Interviewer: What surface of the target, a DUF3997 domain-containing protein from Chryseobacterium, does this minibinder cover?

Designer: A face of strands and neighbouring loops, where aromatic side chains lie among acidic and basic ones. Every structure and outcome here is a computed prediction, and none is a measurement.

Interviewer: The target sequence is MKNFIYYLCLLFIISCKNNYEEEFISRYSNYDFSNYQGKEIYVRGFSSRNFPIIFLENVQNNNFIRLTINYNKQSKSIIDVEESYPKDSLKKNSKVNVNNQLKKLTTDFIDMNIYYLKVDSLGNIYVKPSAEEYSPVIGKFISEEYRKKIFVKSISLENGWYKEIND

The starting binder is DESPEDRLYRALRKEARKVAKELIPGDSKEAKLERWALVRDALKYLEVNNPPTPAAVRRVVEELARQ

Here is the predicted structure of the unmutated complex.
Amino acid sequence: MKNFIYYLCLLFIISCKNNYEEEFISRYSNYDFSNYQGKEIYVRGFSSRNFPIIFLENVQNNNFIRLTINYNKQSKSIIDVEESYPKDSLKKNSKVNVNNQLKKLTTDFIDMNIYYLKVDSLGNIYVKPSAEEYSPVIGKFISEEYRKKIFVKSISLENGWYKEIND
Amino acid sequence: DESPEDRLYRALRKEARKVAKELIPGDSKEAKLERWALVRDALKYLEVNNPPTPAAVRRVVEELARQ
Repeated sequence: MKNFIYYLCLLFIISCKNNYEEEFISRYSNYDFSNYQGKEIYVRGFSSRNFPIIFLENVQNNNFIRLTINYNKQSKSIIDVEESYPKDSLKKNSKVNVNNQLKKLTTDFIDMNIYYLKVDSLGNIYVKPSAEEYSPVIGKFISEEYRKKIFVKSISLENGWYKEIND
Repeated sequence: DESPEDRLYRALRKEARKVAKELIPGDSKEAKLERWALVRDALKYLEVNNPPTPAAVRRVVEELARQ
């Protein structure tokens, strides 16, 4: 009896860990990711109050501008945003005004409960759904040709998503 | 077949992960995410700037961690 219950608990725990990808895919199968096109957004760290610190960046290299978004997860609002220019050390960081687009991008990202989202200039989507340090990125591609080129080794998931396999 | 560039990238990533673990130890969810993000940030910075030695990787990871 006790050993059987122990094995059931282990199977349940393992099953829960494997559901993050499927939960994201199911919840966001009809979401319009086009607002993120050409952008990368990810959790960079946490404040002393354990509020997420989020980087929002353009994918284009020649005008690399980074927004650092300090987010209050209790009030579900942006505390402040700072702009920086990693390619140009002569430009100083500055506070920026928070507009409605930035609010929507940040709020939607938080609501997705993911840790990394990129949509490249072509429209390919990349997501890190698990907090595990080395967990793979999943992707949804505009064509099979791009999937084969970018995720050379992959496992097919639901709704046209793929999990990258790294050796 | 792994190109010399891919081999270099993999070596730089390994060093960045090592330094990130030294600076942000532990197995909490927050520590894991912060290490992952730090390594990604450092490698992106190196890609944009001159490709470096492992020593340069350490310097970049350490500098970015102060932010």

How do they meet?

Designer: Mostly through the binder's second helix. Its Leu33 lies against target Phe46, Tyr115 and Ala131, and its Trp36 against target Tyr42, Tyr116, Lys128 and Glu133, with salt bridges nearby. Each mutant is compared with the parent sequence, meaning the best design so far, and every replacement is in the binder.

Interviewer: True or false: with L64E, the binder is predicted to bind less well.

Designer: False, it's predicted to bind better, and it becomes the parent sequence. Position 64, in the third helix, keeps its backbone hydrogen bond to target Arg44. Binder Glu30 and Asp41 gain hydrogen bonds to target Asn50 and Tyr42, while packing against target Phe64 and Lys87 is lost. An acid may suit the nearby target arginines, though it forms no salt bridge.

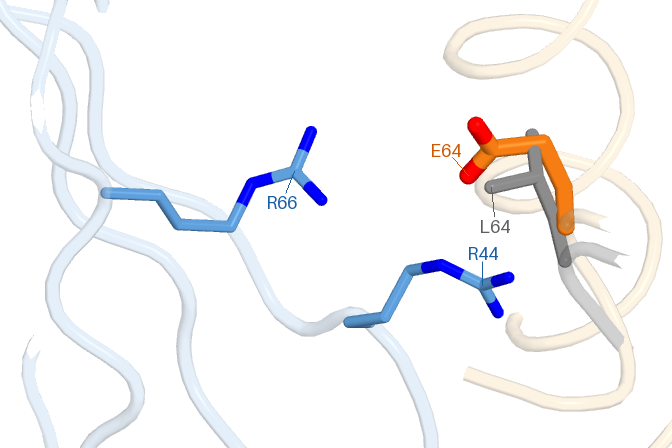
L64E beside target Arg44 and Arg66, with the old side chain gray, the new one orange and target residues blue. Each close-up shows one of several predicted models, with close polar atoms joined by dashes; the discussion ignores those that don't recur across predictions.

Interviewer: Assume D41E and E63K are introduced. Is binding predicted to drop?

Designer: Yes, it's predicted to drop. In the second helix, Glu41 keeps the aspartate's bonds to target Tyr42 and Arg44 and reaches Phe55. In the third, Lys63 swaps a salt bridge with target Lys87 for one with Asp88. Binder Leu38 loses its packing on target Arg44, but neither replacement can be singled out.

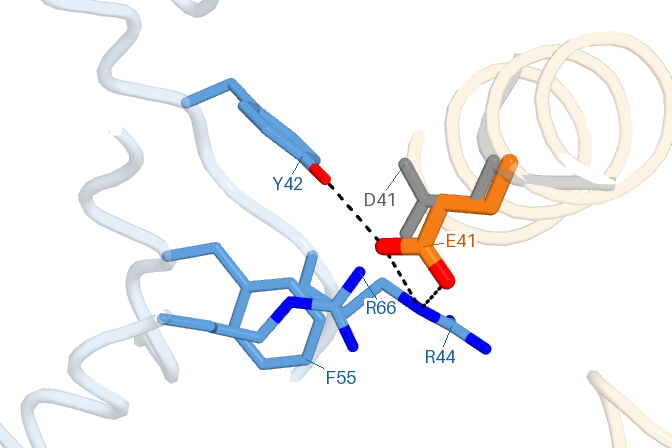
D41E with target Tyr42, Arg44, Phe55 and Arg66.

Interviewer: Might E30D with L38R make a weaker binder?

Designer: Yes, a weaker one in the prediction, and the pose shifts. Both sit in the second helix. The shorter Asp30 loses the hold on target Asn50, though it bonds to the backbone of Phe46. Arg38 puts a positive charge beside target Arg44, where leucine packed, so repulsion may contribute.

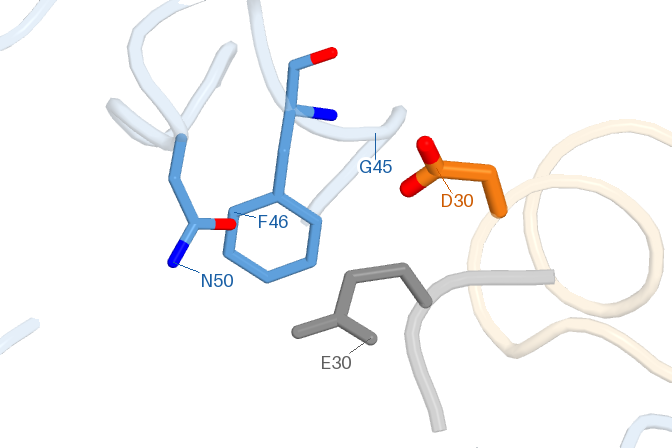
E30D with target Gly45, Phe46 and Asn50.

Interviewer: Would R40H with D41M make the binder better?

Designer: Probably, yes; predicted binding improves, and both enter the parent sequence. His40 replaces arginine's salt bridge to target Glu40 with a hydrogen bond and still lies against Tyr42 and Tyr116. Met41 gives up a salt bridge to target Arg44 but packs against Tyr42, Arg44 and Phe55, and removes an acid from beside Glu57. This aromatic patch may prefer less charged partners, though the credit belongs to the pair.

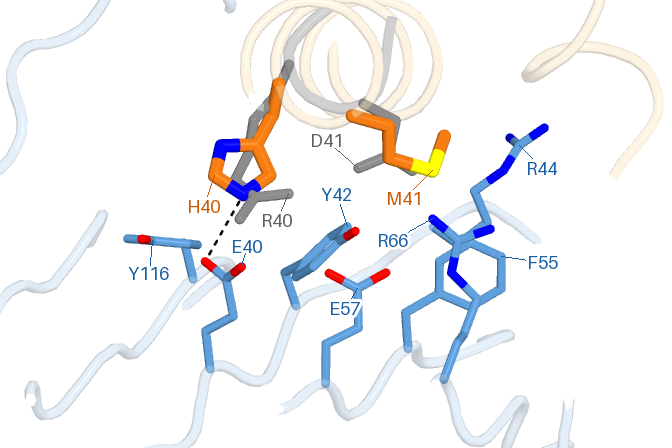
R40H and D41M with target Glu40, Tyr42, Arg44, Phe55, Glu57 and Tyr116.

Interviewer: Say whether W36R with K44N raises binding.

Designer: It doesn't; predicted binding falls sharply, and the binder has no reliable placement. The mutant removes the tryptophan ring from target Tyr42, Tyr116 and Lys128, along with the lysine that bridges target Glu40 and Glu57. Either loss could be responsible.

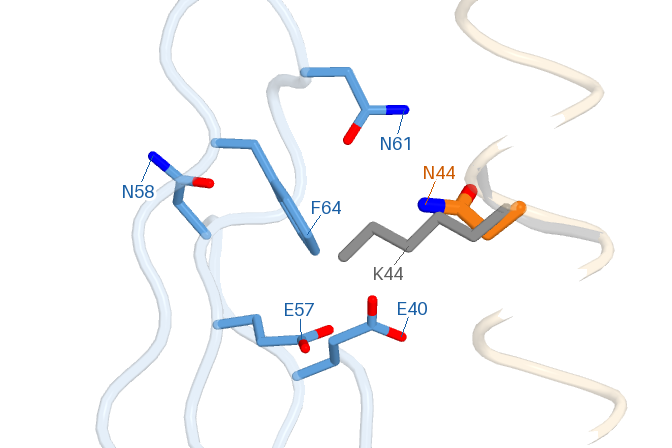
K44N laid onto the parent's pose, with target Glu40, Glu57, Asn58, Asn61 and Phe64.

Interviewer: True or false: V48L leaves the binder worse at binding.

Designer: False, it's predicted to bind about as well, and the parent sequence stays. Valine, late in the second helix, rests against target Asn61 and Lys87, while leucine makes no lasting contact. That packing seems dispensable.

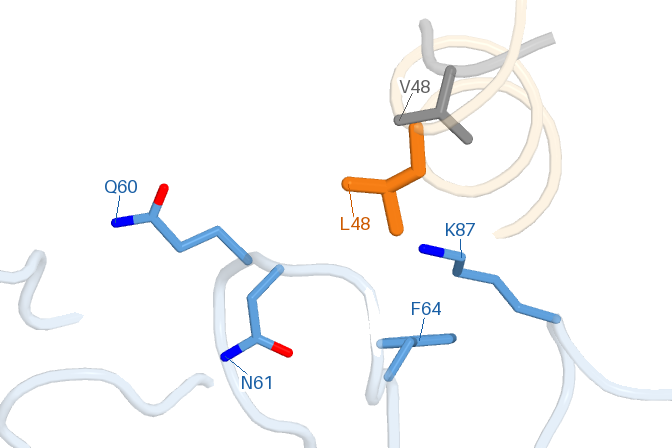
V48L with target Gln60, Asn61, Phe64 and Lys87.

Interviewer: Assume V48E and P54I go in together. Does predicted binding fall?

Designer: No, it's predicted to rise, and both are carried forward. Neither Glu48 nor Ile54, in the third helix, touches the target consistently. Binder Ala65 gains a backbone hydrogen bond to target Arg44, while binder Lys44 loses contact with target Asn58 and Phe64. The contacts don't clearly explain the gain; an effect on the binder's own helices is possible.

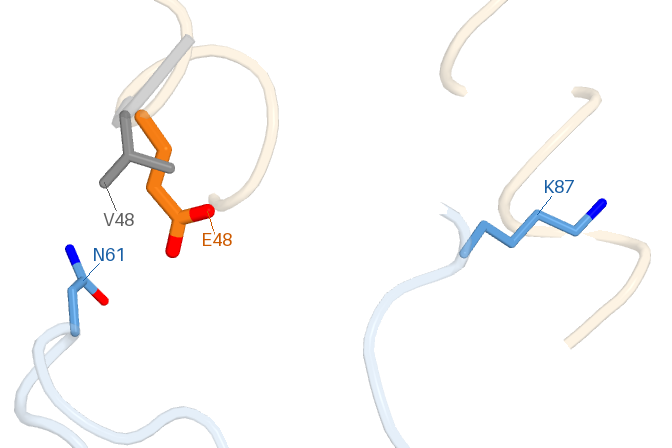
V48E with target Asn61 and Lys87.

Interviewer: Could R13I with E63W weaken the binder?

Designer: Yes, it's predicted to be weaker. Arg13, in the first helix, only grazes target Asn166, and isoleucine loses that. Trp63 trades a glancing contact with target Lys87 for packing on Pro86, and binder Glu48 gains a salt bridge to target Lys87. The added contacts leave the decline unexplained.

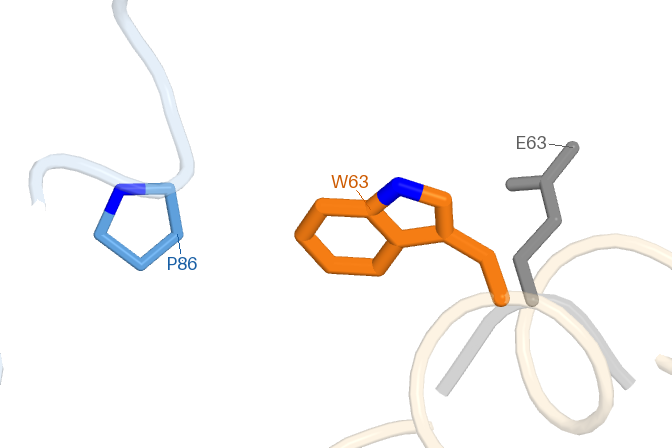
E63W with target Pro86.

Interviewer: Would the reversal H40R improve the binder?

Designer: Probably not; the prediction looks far worse. Arginine restores the salt bridge to target Glu40 and still touches Tyr116, but both it and binder Trp36 lose their packing on target Tyr42. With Met41 present, the compact histidine ring seems to fit those tyrosines better, and that appears to outweigh a charge pair.

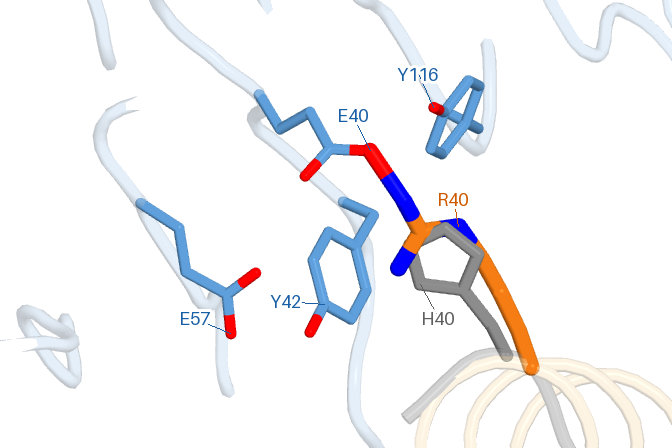
H40R with target Glu40, Tyr42, Glu57 and Tyr116.

Interviewer: Say whether R35Y strengthens binding.

Designer: It doesn't; it greatly lowers predicted binding. Arg35, in the second helix, forms a salt bridge with target Glu133. Tyrosine still packs there and makes a hydrogen bond, but lacks the charge, and binder Lys29 loses packing on target Tyr115 and Ala131. This acidic loop seems to want a positive partner.

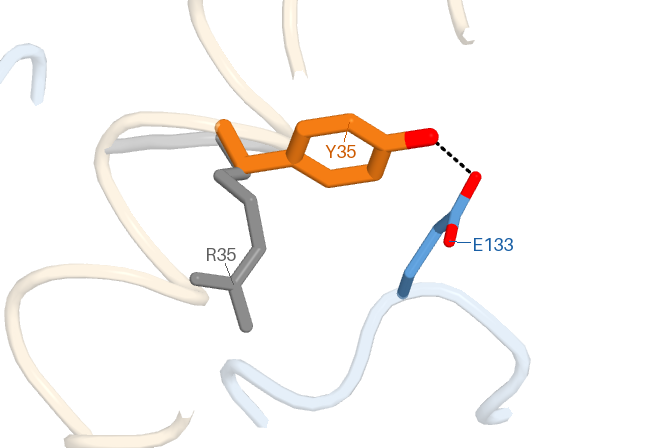
R35Y with target Glu133.

Interviewer: True or false: with L33K, the binder no longer matches the parent sequence in binding.

Designer: True, it's predicted to bind much less well, with no dependable pose. Leucine sits among target Phe46, Tyr115 and Ala131. Putting a charge into that largely nonpolar patch is probably costly.

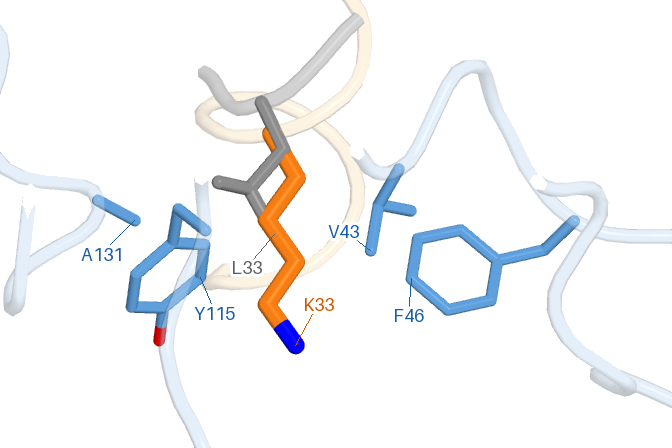
L33K with target Val43, Phe46, Tyr115 and Ala131.

Interviewer: Assume R13I is introduced alone. Is binding expected to drop?

Designer: Yes, it's predicted to drop steeply, and no convincing pose emerges. Losing arginine's faint contact with target Asn166 hardly explains that. Arg13 might support the binder's fold or offer a helpful charge. The same replacement does less harm alongside E63W, for reasons that are unclear.

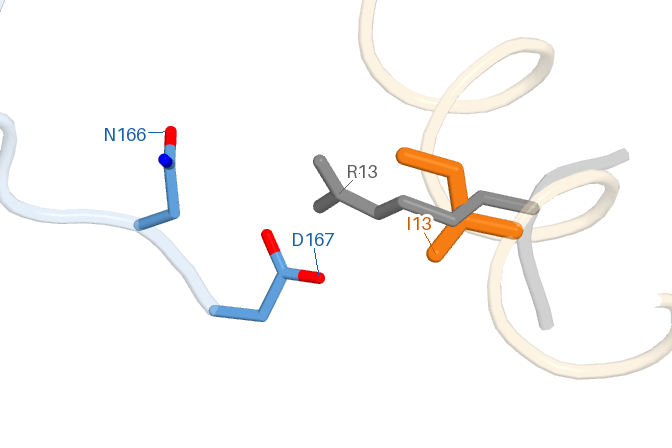
R13I laid onto the parent's pose, with target Asn166 and Asp167.

Interviewer: Might K44I with Q67G give a weaker binder?

Designer: Yes, far weaker by prediction. Lysine's salt bridges to target Glu40 and Glu57 disappear, and isoleucine only brushes Glu40. Gly67, at the binder's tail, loses glutamine's light contacts, and binder Ala65 loses its bond to target Arg44. The salt bridges are the likelier cause, though the replacements aren't separated.

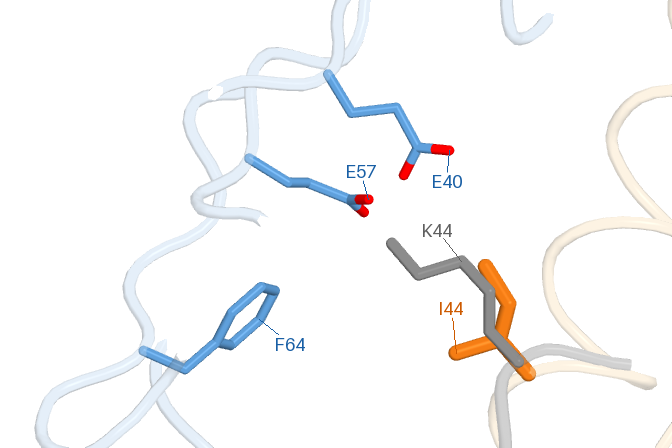
K44I with target Glu40, Glu57 and Phe64.

Interviewer: Would W36E with E48S make a better binder?

Designer: Probably not; predicted binding is much worse. Glu36 gains a salt bridge to target Lys128, but abandons Tyr42 and Tyr116 and sits close to the like-charged Glu133. Binder Lys32 and Arg35 also stop packing on that glutamate. Ser48 just skims target Asn61, so I suspect the missing ring matters more.

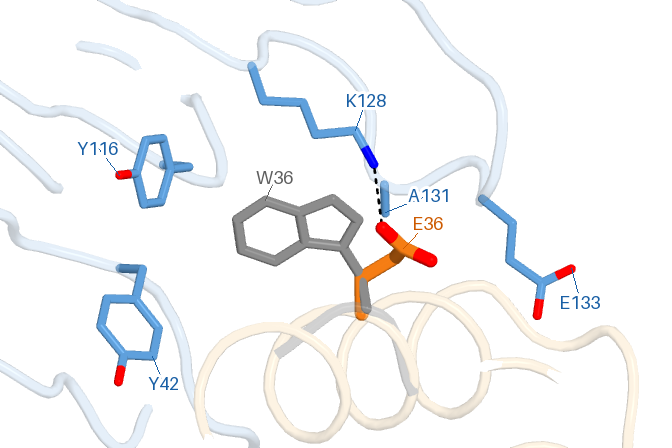
W36E with target Tyr42, Tyr116, Lys128, Ala131 and Glu133.

Interviewer: Say whether R66E raises binding.

Designer: It doesn't; predicted binding is essentially flat, so the parent sequence stays. Binder Arg66, ending the third helix, lies near the like-charged target Lys87, and glutamate turns that into a salt bridge with packing. An exposed pair at the rim may earn little, since water competes for both charges.

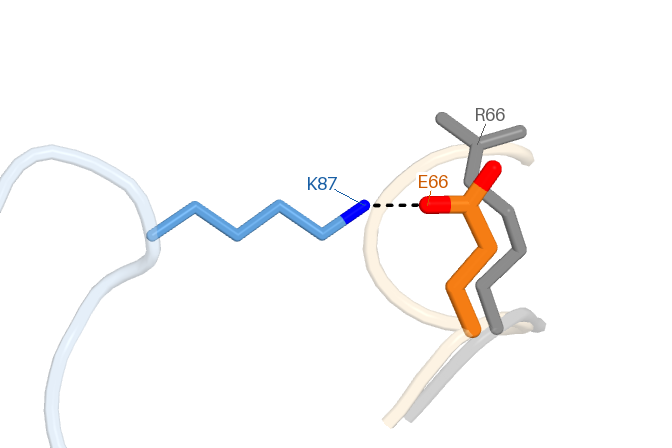
R66E with target Lys87.

Interviewer: True or false: H40D with Q67R binds less well than the parent sequence.

Designer: True, it's predicted to bind far less well, and the binder can't be placed with confidence. Asp40 would face target Glu40 with a like charge and no ring for Tyr42 and Tyr116. Arg67 would bring a positive charge near target Arg44, Arg66 and Lys87. Either could hurt.

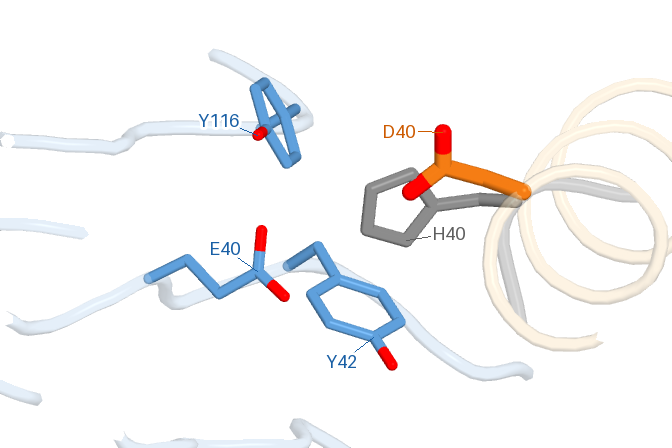
H40D laid onto the parent's pose, with target Glu40, Tyr42 and Tyr116.

Interviewer: Assume R17K and P52R are introduced. Is predicted binding lower?

Designer: Yes, it's predicted to be lower. Lys17, in the first helix, packs on target Tyr134 as arginine does, and loop position 52 stays clear of the target. The contacts don't account for the loss. Arginine may stack better on the tyrosine, or proline may steady the binder's loop.

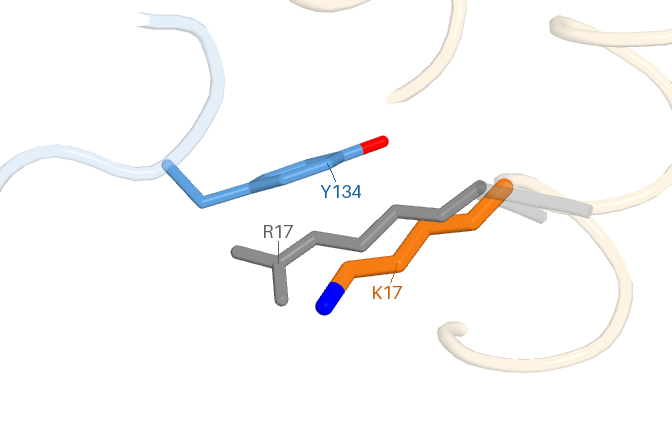
R17K with target Tyr134.

Interviewer: Could E34A with R35Y make this a weaker binder?

Designer: Yes, a much weaker one in the prediction, without a trustworthy pose. These second-helix neighbours give up their salt bridges, Glu34 to target Arg44 and Arg35 to target Glu133. R35Y is already very damaging alone, so the cost of E34A remains uncertain.

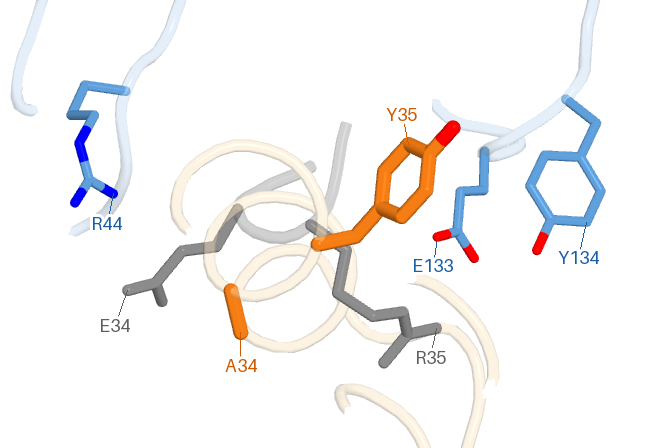
E34A and R35Y laid onto the parent's pose, with target Arg44, Glu133 and Tyr134.

Interviewer: Would A65P make the binder better?

Designer: Probably not; it's predicted to be worse. The backbones of binder Glu64 and Ala65 both hydrogen-bond to target Arg44, and with proline both bonds go. Proline probably distorts the end of the third helix, which presents those backbone groups.

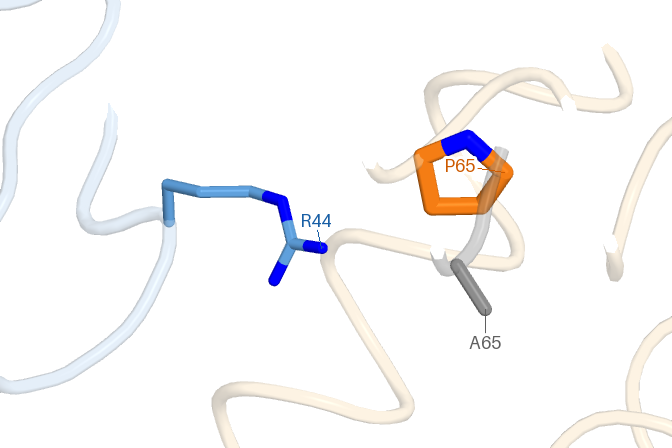
A65P with target Arg44.

Interviewer: Which design comes out best overall?

Designer: The one carrying R40H, D41M, V48E, P54I and L64E. It's predicted to bind far better than the starting binder, with a confidently modelled interface. Its sequence is DESPEDRLYRALRKEARKVAKELIPGDSKEAKLERWALVHMALKYLEENNPPTIAAVRRVVEEEARQ

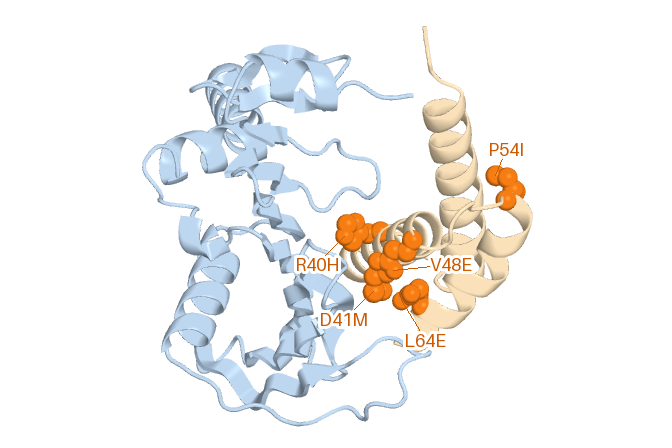
The whole final complex, with the target pale blue, the binder pale orange and side chains that differ from the start as orange spheres.

Interviewer: So what does this target want from a binder?

Designer: The predictions favor a second helix that lays nonpolar and ring-shaped side chains on the target's aromatics. That means leucine at 33 against target Phe46, Tyr115 and Ala131, tryptophan at 36 and histidine at 40 against target Tyr42 and Tyr116, and methionine at 41 reaching target Phe55. The evidence is most direct for 33 and 40, since 36 and 41 change only alongside other positions.

Around that core, they favor arginine at 35 for target Glu133 and probably lysine at 44 for target Glu40 and Glu57. Target Arg44 is met by binder Glu34 and by the backbone at 64 and 65, with glutamate preferred to leucine at 64. Binder Arg13 is worth keeping despite its slight contact, as is the Glu48 and Ile54 pair.

They disfavor charged side chains at 33, 36 and 40, proline at 65, and probably a positive charge beside target Arg44. A new salt bridge is no guarantee of better predicted binding: one at the rim changes little, and those that come at the expense of packing on target Tyr42 accompany large losses.